# Side-chain preferences of a nanobody against ribonuclease VapC

The surface of the bacterial ribonuclease VapC that this nanobody covers is built from helices and adjoining loops, with hydrophobic side chains lying among charged ones. All structures and outcomes described here are predictions from a structural model and have not been verified by experiment.

Target sequence: MIVVDASAVVEVILDTPAAERIAKLFFDSGESLHAPHLLDVEVAQVLRRLAATGFVEAGRARGALADLADLQVVRYPHDVLLPRVWELRHNVSAYDAVYVALAETLDAKLLTGDRRLAAAIGHLHVETI

Starting nanobody: QWQLVESGGGLVQAGGSLRLSCTASGFGIYDFYLGWYRQTAGNEREWVAFIDADGDTDYADSVEGRFTISRDNAKNTVYLQMNSLKPEDTAVYYCAASFEFGGYPISLKYWGQGTPVTVSS

Predicted complex (target, then binder):
């Protein structure tokens, strides 16, 4: 099982220069992809900001949002994770902690672009992209 | 249309100084990870310096102590102050921008056209 965050997913659905390498991390092991429901909102917000700045054309950003729906990711509610999110409050933000808590619950590797998150969480298998 | 335009390149004697500017148009730089790269003929582009959205900087070993990167978000401009220039600093200098979110620069980069710098002995 692999838990993926918005940074990793955005690279794949936008087909960025890093997309091929990250897609291999997602798919080559045959492991299922997992995320909290928060993933969808975070990806939508990143795509919104990329389009608003003009860094990515609006049609491309909308197409990437549709591709998120086609990505085979198992999504999880937050409520059962909140006790662990609270325990992590001194190490990471609640937004990051929900991904960490899910990865712990599933005994899964966490894939992230956030090097600060990787450095902050030493007890979890965090792979940086 | 989006553009990064470098300026300030030219011919300078060894030991001299130049200040490069890179001005963005069509977008604001405040959410961007900004950098300078340089390229000599027949070689890959070499990283020189970075500045993130928070103003934190890093430098290649070959230029640390001699070069200073800075940003002025109000002028939509990033600078490279190059002091104590050596003939080995001769290259075309490129400005680059990556969108940054949550402390992560996405791999998609936007490049300037480059400004040539020649350091004569």
């Amino acid at each position: 099982m692999i838990v993926v965050d918005a940074s990793a997913v955005v690279e794949v659905i936008l087909d960025t220069p890093a997309a091929e390498r990250i897609a291999k991390l997602f798919f080559d092991s045959g492991e299922s992809l997992h995320a909290p429901h928060l993933l969808d909102v975070e990806v939508a917000q990143v795509l919104r900001r990329l389009a608003a700045t003009g860094f990515v054309e609006a049609g491309r950003a909308r197409g990437a949002l549709a591709d998120l729906a086609d990505l085979q990711v198992v999504r999880y509610p937050h409520d059962v994770l909140l006790p662990r999110v609270w325990e992590l409050r001194h190490n990471v933000s609640a937004y990051d902690a929900v991904y960490v808590a899910l990865a712990e619950t599933l005994d899964a590797k966490l894939l992230t672009g956030d090097r600060r998150l990787a450095a902050a969480i030493g007890h979890l298998h965090v792979e940086t992209i | 249309q989006w553009q990064l335009v470098e300026s300030g390149g030219g011919l300078v004697q060894a030991g001299g100084s130049l200040r490069l500017s890179c001005t963005a148009s069509g977008f604001g730089i405040y959410d961007f990870y900004l950098g300078w790269y340089r390229q000599t003929a027949g070689n890959e582009r070499e990283w020189v310096a970075f500045i993130d959205a928070d103003g934190d900087t890093d430098y290649a070993d070959s230029v640390e102590g001699r070069f200073t990167i800075s940003r002025d978000n109000a002028k939509n401009t990033v600078y490279l102050q190059m002091n104590s220039l050596k003939p080995e600093d001769t290259a075309v200098y490129y400005c680059a921008a990556s969108f940054e979110f949550g402390g992560y620069p996405i791999s998609l980069k936007y490049w300037g056209q480059g400004t040539p710098v020649t350091v004569s002995s």

Residues are numbered sequentially along each chain, not by an antibody scheme. Every mutation is in the binder, and each mutant is made from and compared with the current lead, initially the starting nanobody.

## The CDR3 contact face

F99L shortens a CDR3 side chain that rests against target R49, L50 and F55. With F99L applied, predicted binding is maintained, and the lead is unchanged. Leucine still meets R49 and L50, although both it and binder L108 lose contact with F55. A smaller hydrophobic group apparently suffices here.

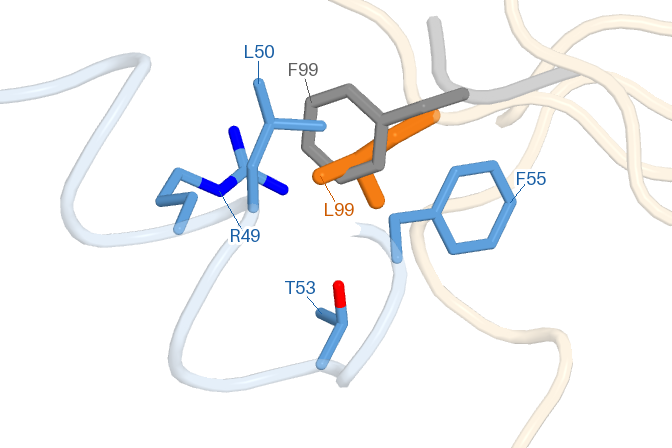
F99L beside target R49, L50, T53 and F55, with the old side chain gray, the new one orange and target residues blue. In every panel, a dashed line is a polar contact in that particular model; the text follows the consensus of the predictions, so the two can differ.

F101S replaces a ring that lies against target A6, S7 and V46. With F101S, the binder is expected to hold the target less firmly. The mutant cannot be placed reliably, but a small polar serine would probably leave this largely nonpolar patch uncovered.

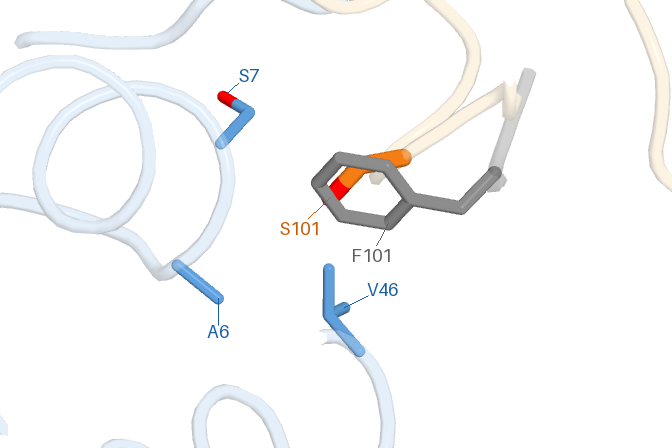
F101S with target A6, S7 and V46.

S107M alters a serine that hydrogen-bonds to target E11, T16 and the backbone of A18. Owing to S107M, the modelled complex weakens greatly. Its geometry is uncertain, though methionine lacks the hydroxyl this polar network seems to need and may also crowd it.

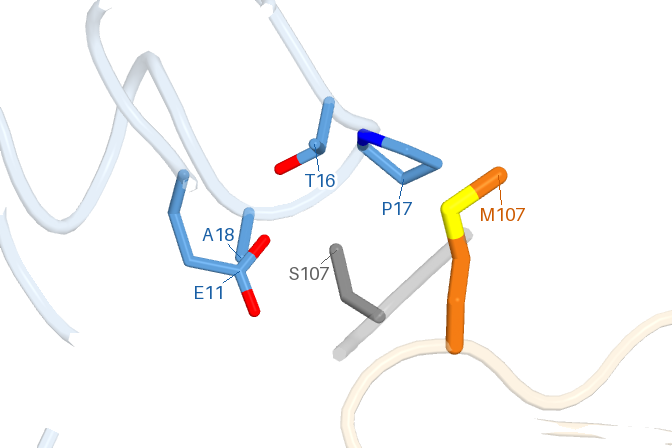
S107M laid onto the lead's pose, near target E11, T16, P17 and A18.

## Around target T53 and F55

F27Q changes a CDR1 residue that only grazes target T53. Predicted binding holds steady against the current lead, which keeps F27. Glutamine settles against T53, a contact that seems to add little.

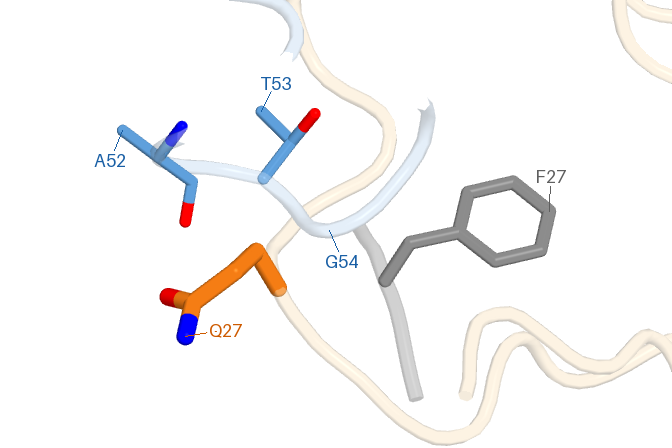
F27Q with target A52, T53 and G54.

F99R puts a positive charge where phenylalanine meets target R49, L50 and F55. This mutant is predicted to bind far less tightly than the current lead. No dependable arrangement emerges; plausibly, arginine is costly to bury and is repelled by R49.

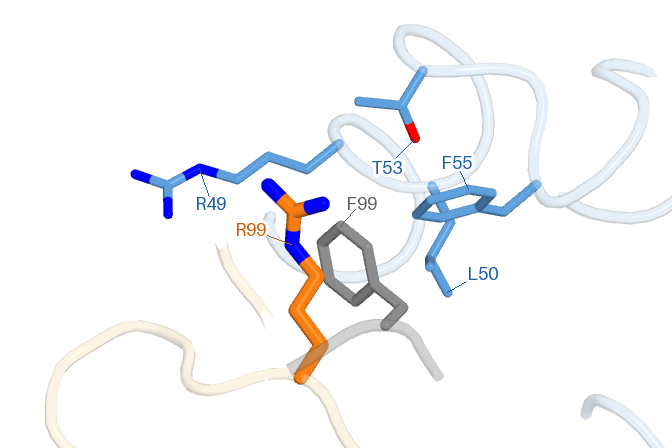
F99R among target R49, L50, T53 and F55.

S98F enlarges a CDR3 residue in marginal contact with target F55. With S98F applied, computed binding is reduced. The new contacts are unresolved, so crowding of the loop by the ring is only a conjecture.

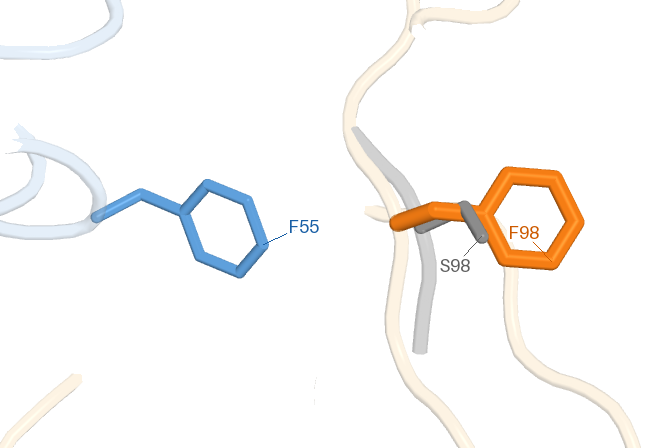
S98F next to target F55.

Y110P replaces a CDR3 tyrosine that leans on target F55. With Y110P, the modelled binder holds the target much less firmly. Its position is poorly defined. Proline removes both the aromatic ring and a backbone NH, and its rigidity may distort the base of the loop.

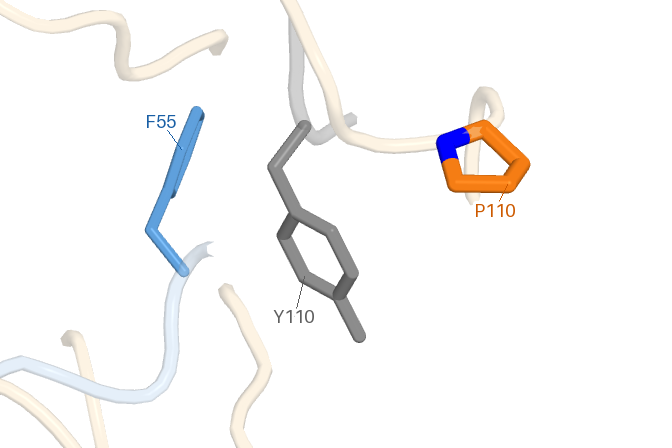
Y110P superimposed on the lead's pose, beside target F55.

## CDR3 across the target's helices and flanking loops

F101L substitutes an aliphatic side chain for the ring touching target A6, S7 and V46. The complex is predicted to stay about as stable as before, and the mutation is not adopted. Leucine reaches the same residues, which suggests that what serine lacks here is hydrophobic bulk.

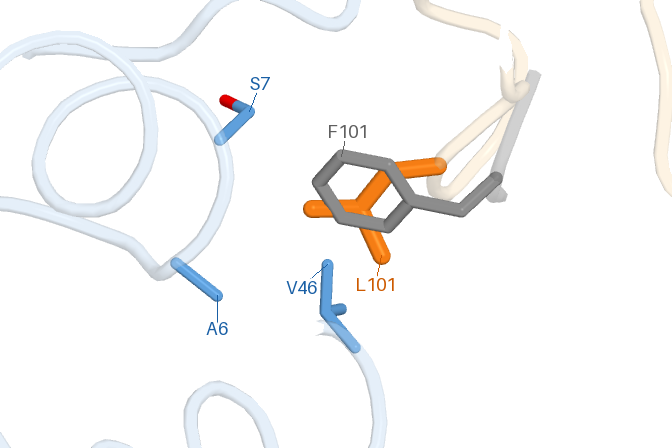
F101L with target A6, S7 and V46.

G103Y adds a side chain where glycine has no persistent contact with the target. Computed binding stays level with the current lead, so glycine remains. Tyrosine lies against target R116, but this extra contact brings no evident benefit.

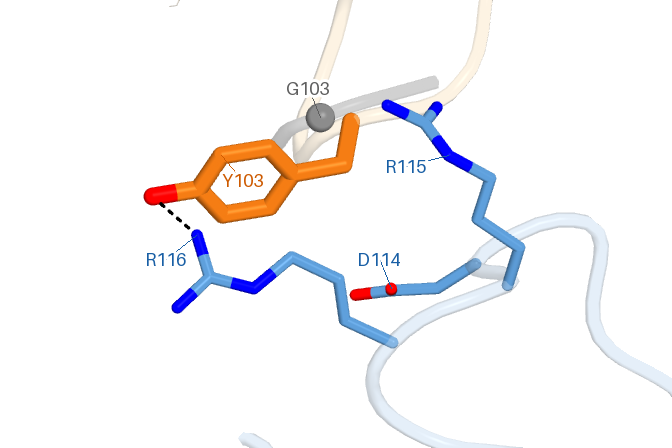
G103Y near target D114, R115 and R116.

I106L moves the branch point of a side chain that contacts target L50 and F55. The mutant is expected to bind more tightly and becomes the current lead. Leucine retains L50 and exchanges F55 for target E11 and T16. Since the two isomers are similarly hydrophobic, the gain probably comes from shape.

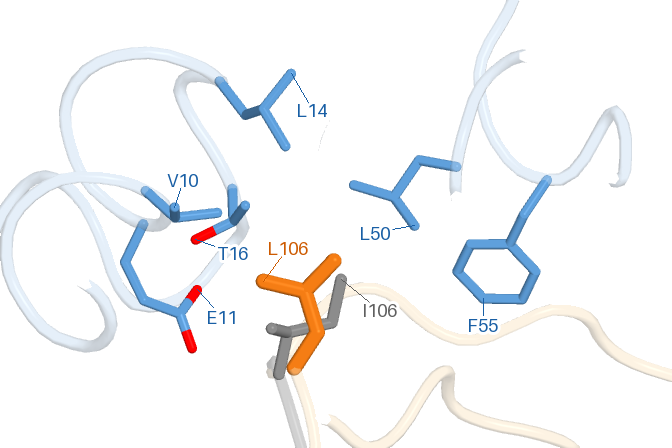
I106L among target V10, E11, L14, T16, L50 and F55.

F99D places a carboxylate at the position facing target R49, L50 and F55. With F99D applied, predicted binding is sharply reduced. No trustworthy structure results, despite the possibility of pairing with R49. Because both charges fare badly while leucine is tolerated, the site appears to require nonpolar packing.

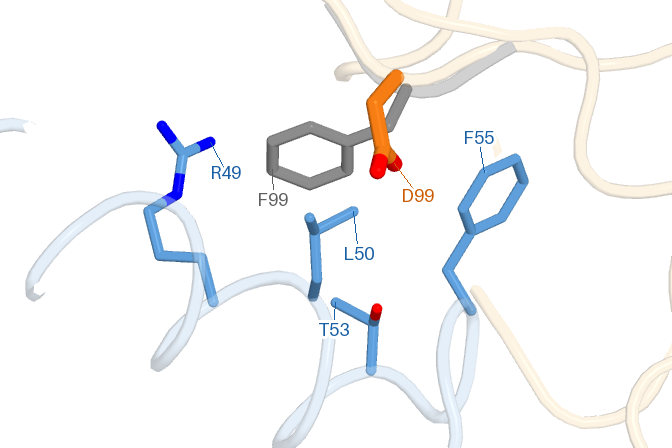
F99D overlaid on the lead's pose, with target R49, L50, T53 and F55.

Y104H changes a tyrosine that touches target S7, E11, G113 and I129 and hydrogen-bonds to E11. With Y104H, the binder is predicted to hold the target about as firmly, and the lead keeps tyrosine. Histidine loses the packing against E11 but preserves that hydrogen bond and adds one to the G113 backbone. Elsewhere, binder D56 pairs with target R116, and binder L106 reaches target F55. These gains may simply offset the smaller ring.

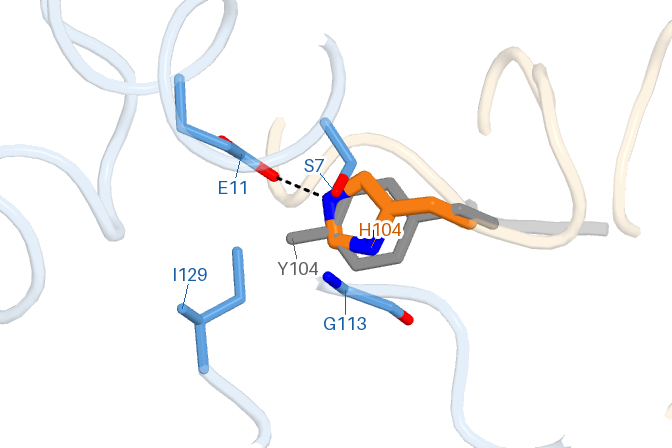
Y104H with target S7, E11, G113 and I129.

F101W enlarges a ring that, in the current lead, contacts target S7, V10 and V46. Owing to F101W, the modelled complex strengthens, and the mutation is carried forward with I106L. Tryptophan lies along target E42, Q45 and V46 and hydrogen-bonds to E42, so the indole probably helps by combining a broad surface with an NH donor. Wider shifts may also matter: binder D54 forms a salt bridge with target R116, and binder F27 engages target T53 and F55. Meanwhile, binder F99 and L108 part from F55, and binder L106 from target T16.

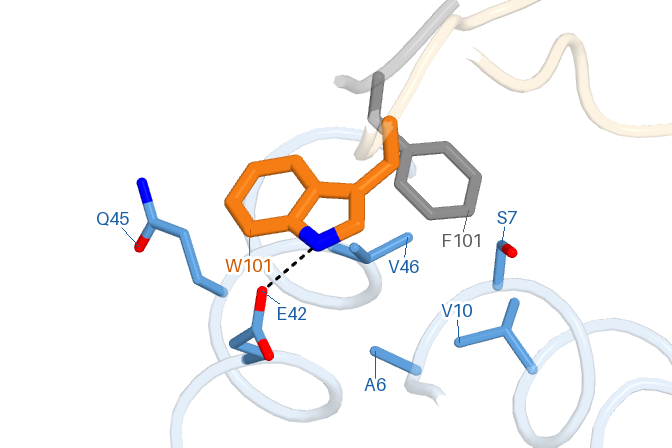
F101W among target A6, S7, V10, E42, Q45 and V46.

## CDR2 and the base of CDR3

D52N neutralizes a CDR2 aspartate that has no lasting contact with the target. Predicted binding deteriorates relative to the current lead. Asparagine makes no lasting contact either, but the bonds from binder D54 to target R116 and from binder W101 to target E42 disappear. Other contacts form, including binder F99 with target F55, apparently without compensating. The effect seems indirect, perhaps through loop positioning.

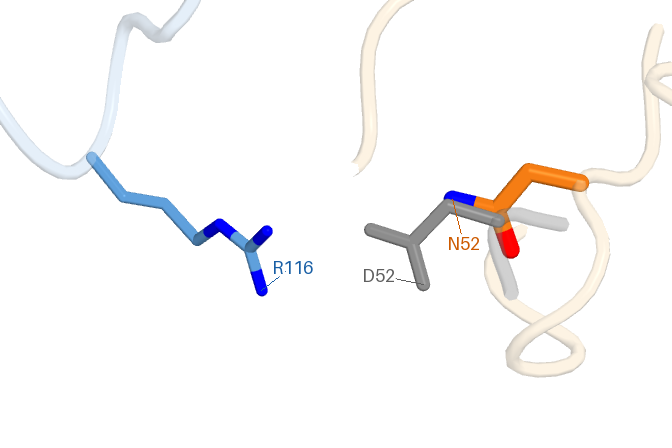
D52N with target R116.

Y110R replaces a tyrosine that now both rests on target F55 and hydrogen-bonds to its backbone. The mutant is expected to bind more tightly than the current lead and succeeds it. Arginine preserves both interactions, and binder A97 gains contact with F55, while binder L108 leaves target T16 and P17. The flexible chain may let the loop settle around F55. However, it also approaches the like charge of target R60, so the contacts do not fully explain the gain.

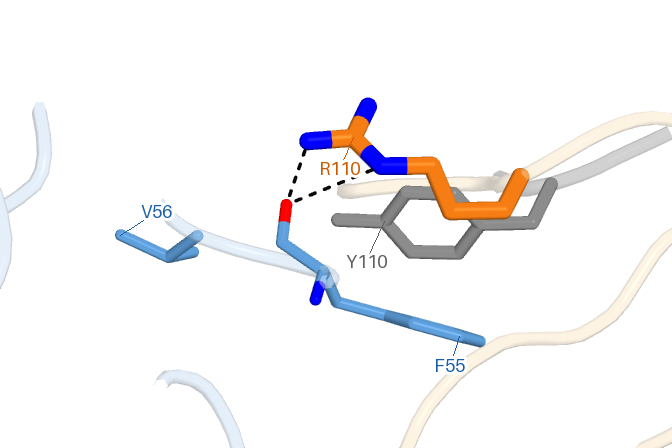
Y110R beside target F55 and V56.

## The interface as a whole

The best design overall is I106L/F101W/Y110R. Its interface is modelled with confidence, and its predicted binding is far better than that of the starting nanobody.

Final sequence: QWQLVESGGGLVQAGGSLRLSCTASGFGIYDFYLGWYRQTAGNEREWVAFIDADGDTDYADSVEGRFTISRDNAKNTVYLQMNSLKPEDTAVYYCAASFEWGGYPLSLKRWGQGTPVTVSS

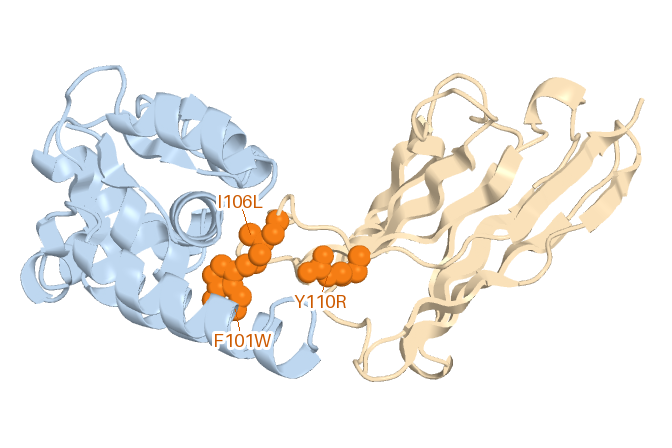
The final complex, with the target pale blue, the binder pale orange and the side chains that differ from the start as orange spheres.

The predictions favor an interface carried mainly by CDR3. Binder position 99 needs a hydrophobic side chain against target R49 and L50. Position 101 needs hydrophobic bulk over target V46, preferably tryptophan, which also bonds to target E42. Around target E11, the preferred binder residues are leucine at 106, serine at 107 and a hydrogen-bonding ring, tyrosine or histidine, at 104. Arginine is the best residue tried at 110, where it joins binder W2, F27, F32 and A97 around target F55. Binder D31 and D54 supply salt bridges to target R49 and R116, respectively, though neither is tested by mutation.

In the binder, the predictions disfavor either charge at 99, serine at 101, methionine at 107, phenylalanine at 98 and proline at 110. They also favor keeping aspartate over asparagine at 52, even though that residue makes no steady contact with the target.